# Mutating a minibinder against an ACT domain-containing protein

The target was an ACT domain-containing protein from Actinomycetes, and the binder was an 82-residue miniprotein. All structures were computed, and every outcome was judged from those models rather than measured.

Target sequence: MQEETVGLRERPGSAQERLIPTLKDRAAADDASPTPQDLEVQVPSTPHALADLARAIGDAGVSLEGGGMFAPGTAHYLVSVPDASASASVIDAVRRAGARSVRMNRVVLAPLDQETPGQLGALLTRLADAGVWVRTQYSDHAGALVLVVDAADFDAAHSIVASWESLR

Starting design: MIHEVEIDILFVNGSIYWIREDIDADDDDEIVDGAADVVAEHLGLESIDLNGPLSPEDSERIIYVDVFVGDDLVNSAYSEDN

A model of the two together, with the target as the first chain:
Amino acid sequence: MQEETVGLRERPGSAQERLIPTLKDRAAADDASPTPQDLEVQVPSTPHALADLARAIGDAGVSLEGGGMFAPGTAHYLVSVPDASASASVIDAVRRAGARSVRMNRVVLAPLDQETPGQLGALLTRLADAGVWVRTQYSDHAGALVLVVDAADFDAAHSIVASWESLR
Amino acid sequence: MIHEVEIDILFVNGSIYWIREDIDADDDDEIVDGAADVVAEHLGLESIDLNGPLSPEDSERIIYVDVFVGDDLVNSAYSEDN
């Protein structure tokens, strides 16, 4: 029985509490509604780096729903992970595969009407007018626009996309 | 001395960033200063101060930055509101 219910948390050494316990401390991570996330990886400059990364992701049982390399050495893969434990597992897999850095980004998804030109520009203009910085933009395998924004802008971006969708 | 440093960042929107870099440093204080330079470069910031709680500006987007050498936590910089 825990003698003390408040104050200093009882924890093992710092190495055992790296990403997994931190993700569990966030309320959203424990109540995972599986939404896609952008796995952003800086890979070594070797010809096998990307292949090793992709193999590690596949071996972790994670399907890719979109992505690409939009800058040299930086891979983006859209993945569906059900909870914080799955996120940590994917991060560990790509770390073991030689990644120099790994970022797991929440995304804003915006379905686009494939028959109407100009929707990308219209949506990005709304985001820009609100001061939202889009760091990365691509499409998923279903044709939805995938937006990675600055962490401070996420709620605003999500609201703008939702409002934009209701007007179409 | 070259240290293989790992940096864990948790952002306010739940995003996570893990970085591995070699840092030339003679003690923990220099490791933390080098890690701050690495974080600033990766996040596109002019600077970030990891020697204490995160500034109010950095706390708007970052929950914490943890700095490791191997399995050892060398430093933990957290937002003032957490």

The binder's second strand ran antiparallel to a target strand, its Ile16, Trp18 and Arg20 making backbone hydrogen bonds with target Met104, Val102 and Arg100. Nearby, the binder's Phe11 packed against target Arg103 and Ala151, while its Glu6, Asp8 and Arg61 formed salt bridges. Each variant was made from, and compared with, the template, meaning the best design so far.

## Glu6 to Trp, Trp18 to Tyr, Leu73 to Asp

With tryptophan in place of Glu6, tyrosine in place of Trp18 and aspartate in place of Leu73, the binder was predicted to bind less readily. No reliable pose emerged. Glu6 had formed salt bridges with target Arg18 and Arg95, which tryptophan cannot do, and Trp18 had covered target Arg95 and Ala99 through Val102. Leu73 had no steady contact, but none of the mutations could be singled out.

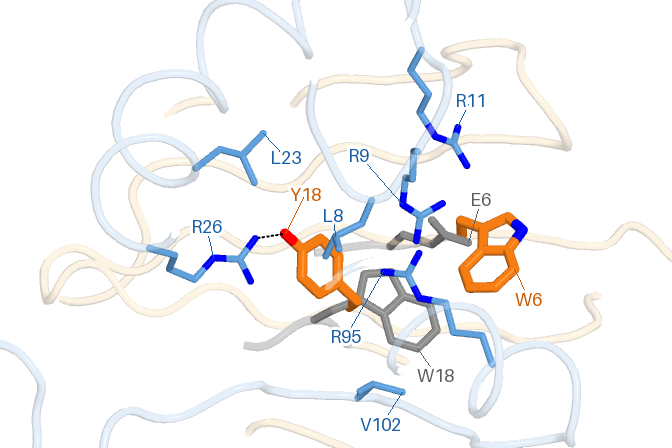
The mutations at binder Trp18 and Glu6 near target Arg95 and Val102, with old side chains gray, new ones orange and target residues blue. Each close-up shows one of several predicted models, with close polar atoms joined by dashes; the discussion ignores those that don't recur across predictions.

## Val12 to Glu, Asn13 to Gln, Trp18 to Leu

Glutamate in place of Val12, glutamine in place of Asn13 and leucine in place of Trp18 were together predicted to be detrimental to binding. The model could not place this variant confidently. The two loop residues had touched target Ala151 and made backbone hydrogen bonds to target Arg26 and Arg106. Disturbing that loop or shrinking the broad indole of Trp18 could each have contributed.

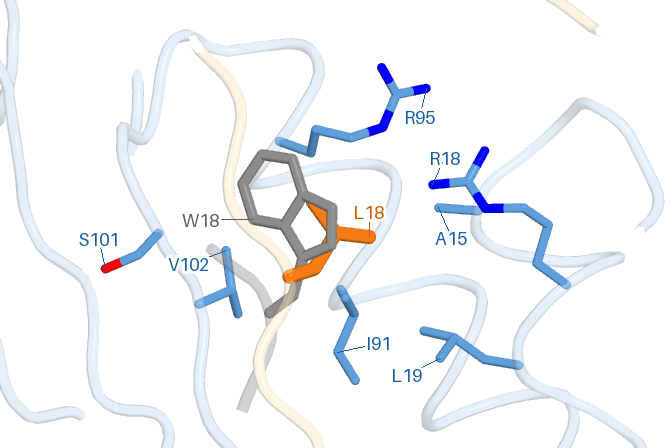
Leucine in place of binder Trp18, with target Ile91, Arg95 and Val102.

## Asn13 to Thr, Ile16 to Trp, Arg61 to Asn

Once the binder acquired threonine in place of Asn13, tryptophan in place of Ile16 and asparagine in place of Arg61, the complex was expected to be less stable. Its arrangement was uncertain. Ile16 had nestled against target Leu19, Leu23 and Ile91, where tryptophan may have been too bulky. The variant also altered the contact loop and removed the charge that paired with target Asp150.

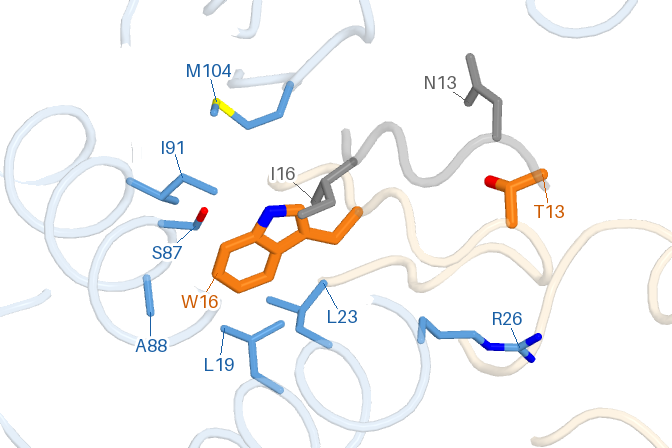
The mutations at binder Ile16 and Asn13, with target Leu19, Leu23, Arg26 and Ile91.

## Phe11 to Met

Swapped into the template, methionine in place of Phe11 impaired predicted binding and left no dependable pose. This mutation stood alone, so the loss belonged to position 11, in the first strand. A flat, rigid ring probably suited target Arg103 and Ala151 better than a flexible chain did, since aromatic faces can lie against arginine side chains.

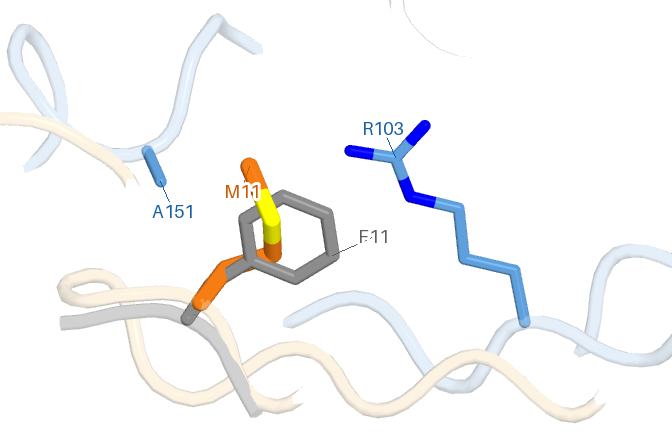
Methionine in place of binder Phe11 beside target Arg103 and Ala151, with the variant laid onto the earlier design's pose.

## Glu6 to Asp, Leu10 to His, Trp18 to Phe

Here aspartate in place of Glu6, histidine in place of Leu10 and phenylalanine in place of Trp18 lowered predicted binding. Docking was again uncertain. The mutations shortened a salt-bridging side chain, made the contact with target Thr22 more polar and reduced the ring at position 18. All three replacements of Trp18 had now accompanied losses, although none was tested alone.

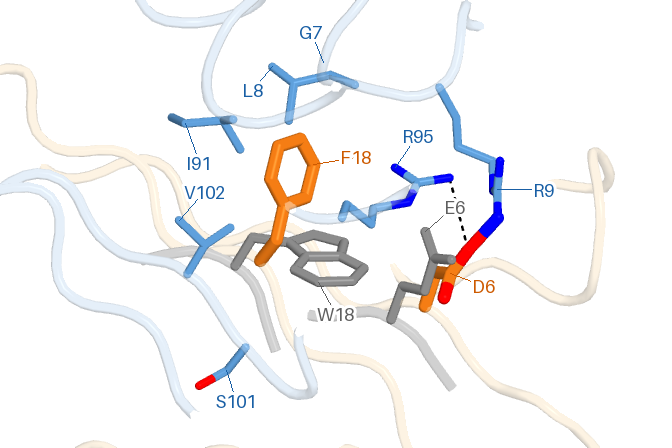
The mutations at binder Trp18 and Glu6, with target Ile91, Arg95 and Val102.

## Glu60 to Lys

With lysine in place of Glu60, predicted affinity increased greatly, and this variant became the template. The contacts did not explain the gain, because either residue, on the second helix, only grazed target Ala152. Elsewhere, a backbone hydrogen bond to target Arg26 passed from binder Val12 to Gly14, and binder Trp18 lost touch with target Ala99. Reversing a charge in the vicinity of target Asp150 may have helped.

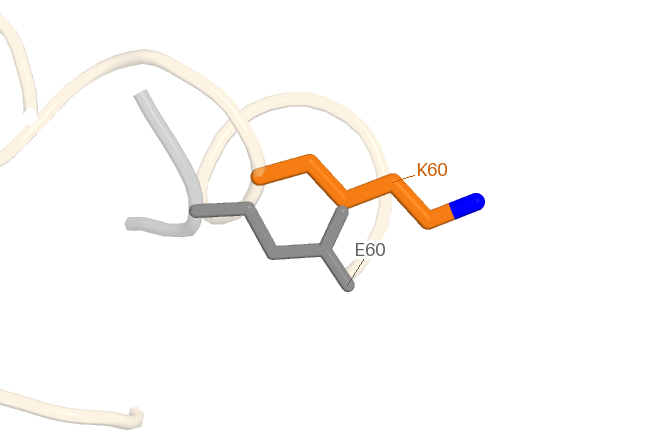
Lysine in place of binder Glu60, with no target residue close enough to be drawn.

## Ile16 to Val, Tyr17 to Met, Ala77 to Val

Given valine in place of Ile16, methionine in place of Tyr17 and valine in place of Ala77, the binder was predicted to bind about as before, so the template stayed. The pose shifted, and Val16 packed on target Thr22 instead of Leu23 and Met104. Met17 retained target Arg103 but lost Val102, while position 77 made no steady contact. The surviving backbone bond to target Met104 perhaps made these changes tolerable.

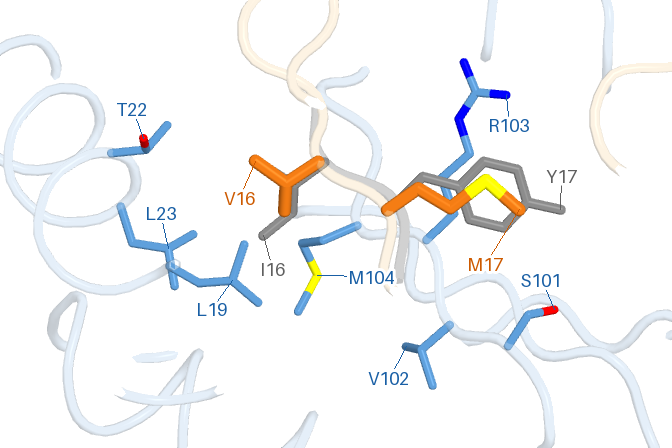
The mutations at binder Ile16 and Tyr17, with target Thr22, Leu23, Arg103 and Met104.

## Ser15 to Gln, Ile19 to Gln, Lys60 to Tyr

Glutamine in place of both Ser15 and Ile19, with tyrosine in place of Lys60, was predicted to be highly detrimental. No trustworthy pose remained. Ser15 had hydrogen-bonded to the backbone of target Arg106, a link that may require a short side chain, and Ile19 had rested on target Ser101. The favorable lysine was also gone, leaving several possible causes.

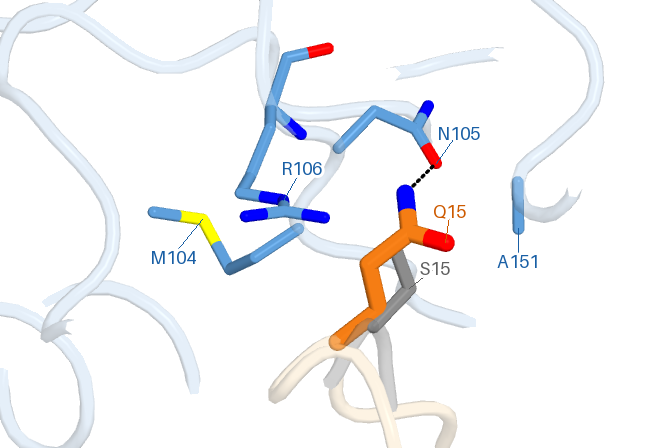
Glutamine in place of binder Ser15, with target Asn105, Arg106 and Ala151.

## Asp71 to Asn

When the binder acquired asparagine in place of Asp71, the modelled complex was about as stable as before, and the mutation was not kept. Neither loop residue steadily touched the target. Binder Arg20 came close to the like charge of target Arg100, without evident cost.

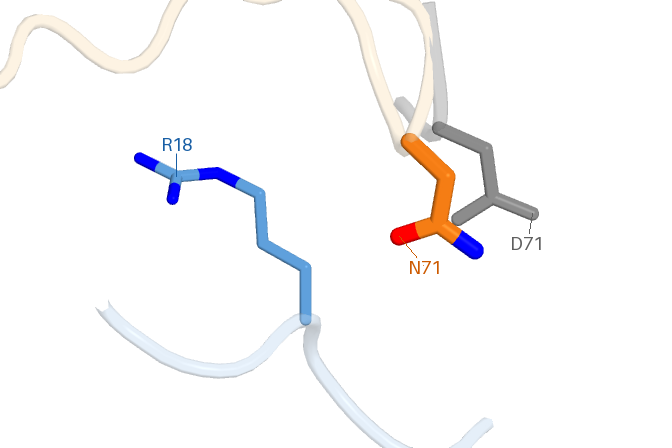
Asparagine in place of binder Asp71 near target Arg18, with the old binder laid onto the new pose.

## Gly14 to Asp

Introduced into the template, aspartate in place of Gly14 scarcely altered predicted binding and was set aside. At the start of the second strand, glycine's backbone hydrogen bond to target Arg26 gave way to salt bridges with target Arg26 and Arg106. Exposed charge pairs often yield little, because both partners must give up water.

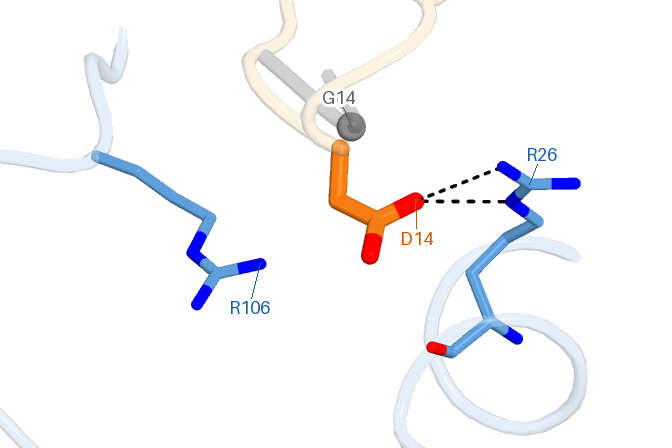
Aspartate in place of binder Gly14, with target Arg26 and Arg106.

## Ile16 to Thr

Here threonine in place of Ile16 raised predicted binding, giving a new template. The backbone bond to target Met104 held, but the pose shifted. Thr16 left target Leu23 to pack on target Thr5 and Leu8 and hydrogen-bond to the backbone of target Val6. Binder Glu6 and Asp8 also engaged target Arg9, with Glu6 giving up its earlier salt bridges. Threonine keeps the branched shape that suits strands, and its hydroxyl may have favored this arrangement.

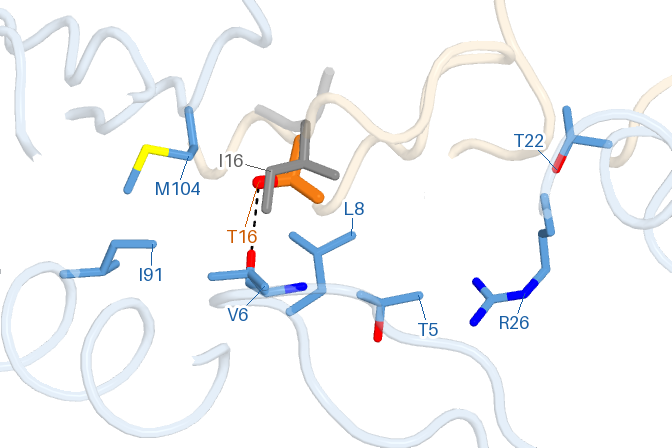
Threonine in place of binder Ile16, with target Thr5, Val6, Leu8 and Met104.

## Ile19 to Arg

With arginine in place of Ile19, expected affinity stayed roughly level, and the template was retained. Both side chains packed on target Ser101, suggesting that arginine's hydrocarbon stem could stand in for isoleucine. A new hydrogen bond between binder His42 and target Arg103 brought no clear benefit.

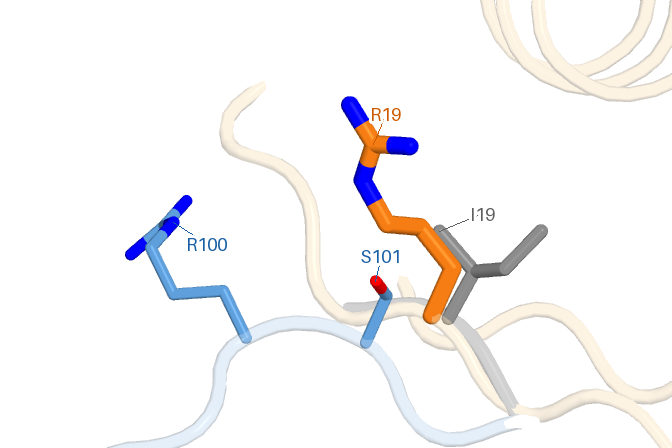
Arginine in place of binder Ile19, with target Arg100 and Ser101.

## Asp8 to Glu, Val12 to Ala, Asp66 to Gln

Bearing glutamate in place of Asp8, alanine in place of Val12 and glutamine in place of Asp66, the binder was predicted to bind far less readily. It could not be positioned with confidence. Asp8 had contacted target Leu8 and Arg9, Val12 had packed on target Ala151, and Asp66 had formed a salt bridge with target Arg11. These modest chemical changes may have weakened several supports at once.

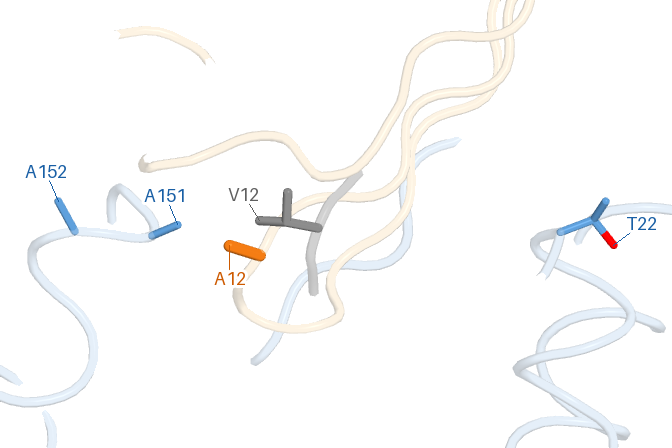
Alanine in place of binder Val12, with target Thr22, Ala151 and Ala152.

## Phe11 to Asp, Val12 to Leu, Ser15 to Tyr

Aspartate in place of Phe11, leucine in place of Val12 and tyrosine in place of Ser15 were jointly predicted to be very harmful to binding. No convincing pose was found. Losing the ring against target Arg103 and Ala151 was a plausible cause, given the earlier methionine result. Larger side chains might also have crowded target Ala151 and Arg106.

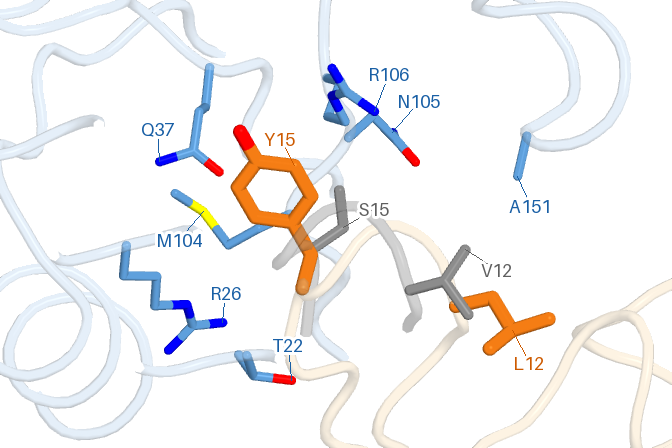
The mutations at binder Ser15 and Val12, with target Arg26, Arg106 and Ala151.

## Asp8 to Glu, Val12 to Ala, Thr16 to Val

When the binder took on glutamate in place of Asp8, alanine in place of Val12 and valine in place of Thr16, the modelled complex was much less stable. The pose was different: Glu8 merely brushed target Arg18, and Ala12 had no steady contact. Val16 kept the backbone bond to target Met104 but lacked the hydroxyl to bond with target Val6. Valine had been tolerated there earlier, whereas Glu8 and Ala12 had now shared in two large losses, making that pair suspect.

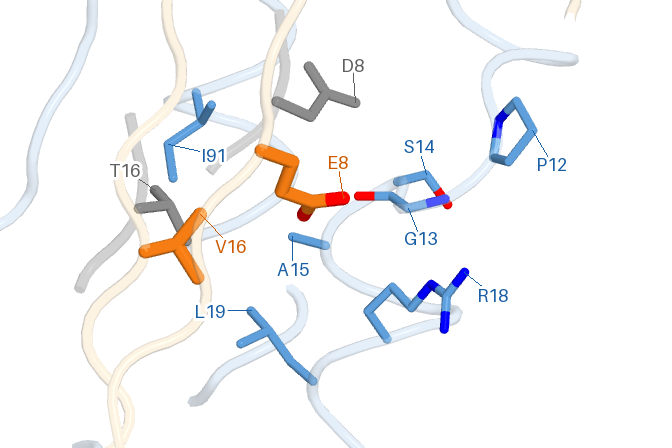
The mutations at binder Thr16 and Asp8, with target Arg18, Leu19 and Ile91.

## Phe68 to Tyr

Placed in the template's third strand, tyrosine in place of Phe68 left predicted binding essentially unaltered and was not adopted. Both rings packed on target Arg9, and the added hydroxyl apparently contributed little.

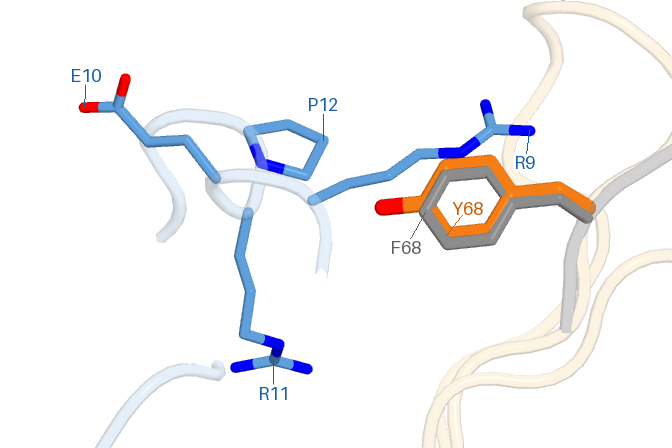
Tyrosine in place of binder Phe68, with target Arg9 through Pro12.

## Gly14 to Asp, Tyr17 to Met, Asp81 to Ile

Here aspartate in place of Gly14, methionine in place of Tyr17 and isoleucine in place of Asp81 raised predicted binding, and all were carried forward. Asp14 gained a salt bridge with target Arg26, Met17 kept target Arg103 while losing Val102, and Ile81 made no steady contact. As the pose shifted, binder Asp8 and Thr16 settled on target Leu23, and binder Glu6 returned to target Arg95. Asp14 and Met17 had each appeared in neutral variants of an earlier template, so no single mutation could be credited.

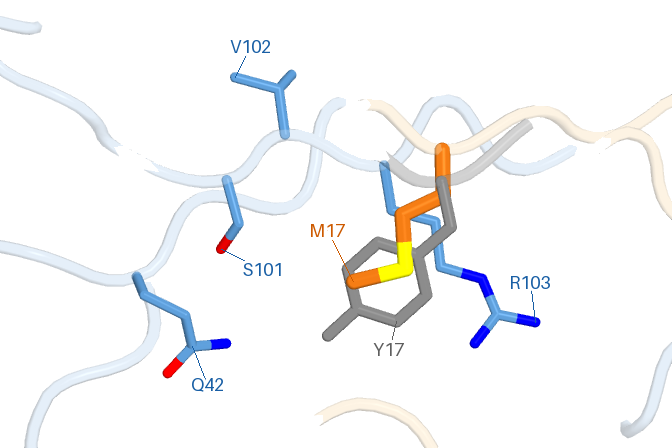
Methionine in place of binder Tyr17, with target Ser101, Val102 and Arg103.

## Val12 to Thr

With threonine in place of Val12, predicted affinity remained about the same, and valine was kept. Packing on target Ala151 loosened to a light touch on Ala151 and Ala152. The similar size and branching of the two residues probably made the exchange tolerable.

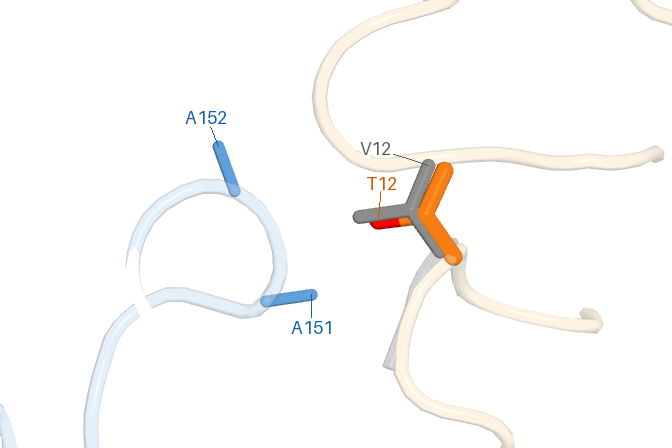
Threonine in place of binder Val12, with target Ala151 and Ala152.

## The resulting design and what the target favored

The best design carried Asp14, Thr16, Met17, Lys60 and Ile81. Its interface was modelled confidently, and it was predicted to bind far better than the starting design.

Final design: MIHEVEIDILFVNDSTMWIREDIDADDDDEIVDGAADVVAEHLGLESIDLNGPLSPEDSKRIIYVDVFVGDDLVNSAYSEIN

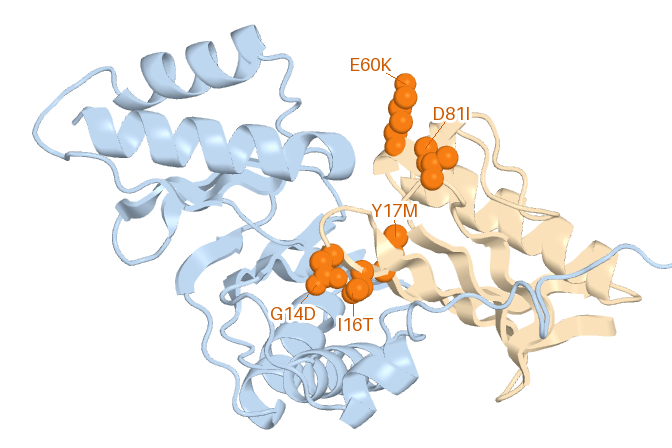
The final complex, with the target pale blue, the binder pale orange and side chains differing from the start as orange spheres.

The predictions favored a binder strand paired through binder positions 16, 18 and 20 with target Met104, Val102 and Arg100. Its preferred side chains were small, branched threonine at 16, finally resting on target Leu23, and broad tryptophan at 18, covering target Arg95 and Val102. They also favored an aromatic ring at binder position 11 against target Arg103 and Ala151, valine or threonine at 12, and a short serine at 15 beside target Arg106.

Around this core, binder Glu6, Asp14, Glu21 and Asp66 met target Arg95, Arg26, Arg100 and Arg18, respectively, while binder Arg61 paired with target Asp150. Lysine was strongly preferred to glutamate at binder position 60, despite making little contact. Binder positions 17, 19, 68 and 71 tolerated the changes seen in neutral variants.

The clearest thing to avoid, according to the models, was removing the ring of binder Phe11. Shrinking binder Trp18, putting bulky residues at 15 or 16, and combining Glu8 with Ala12 also accompanied predicted losses, but only alongside other mutations, so those cautions were less certain.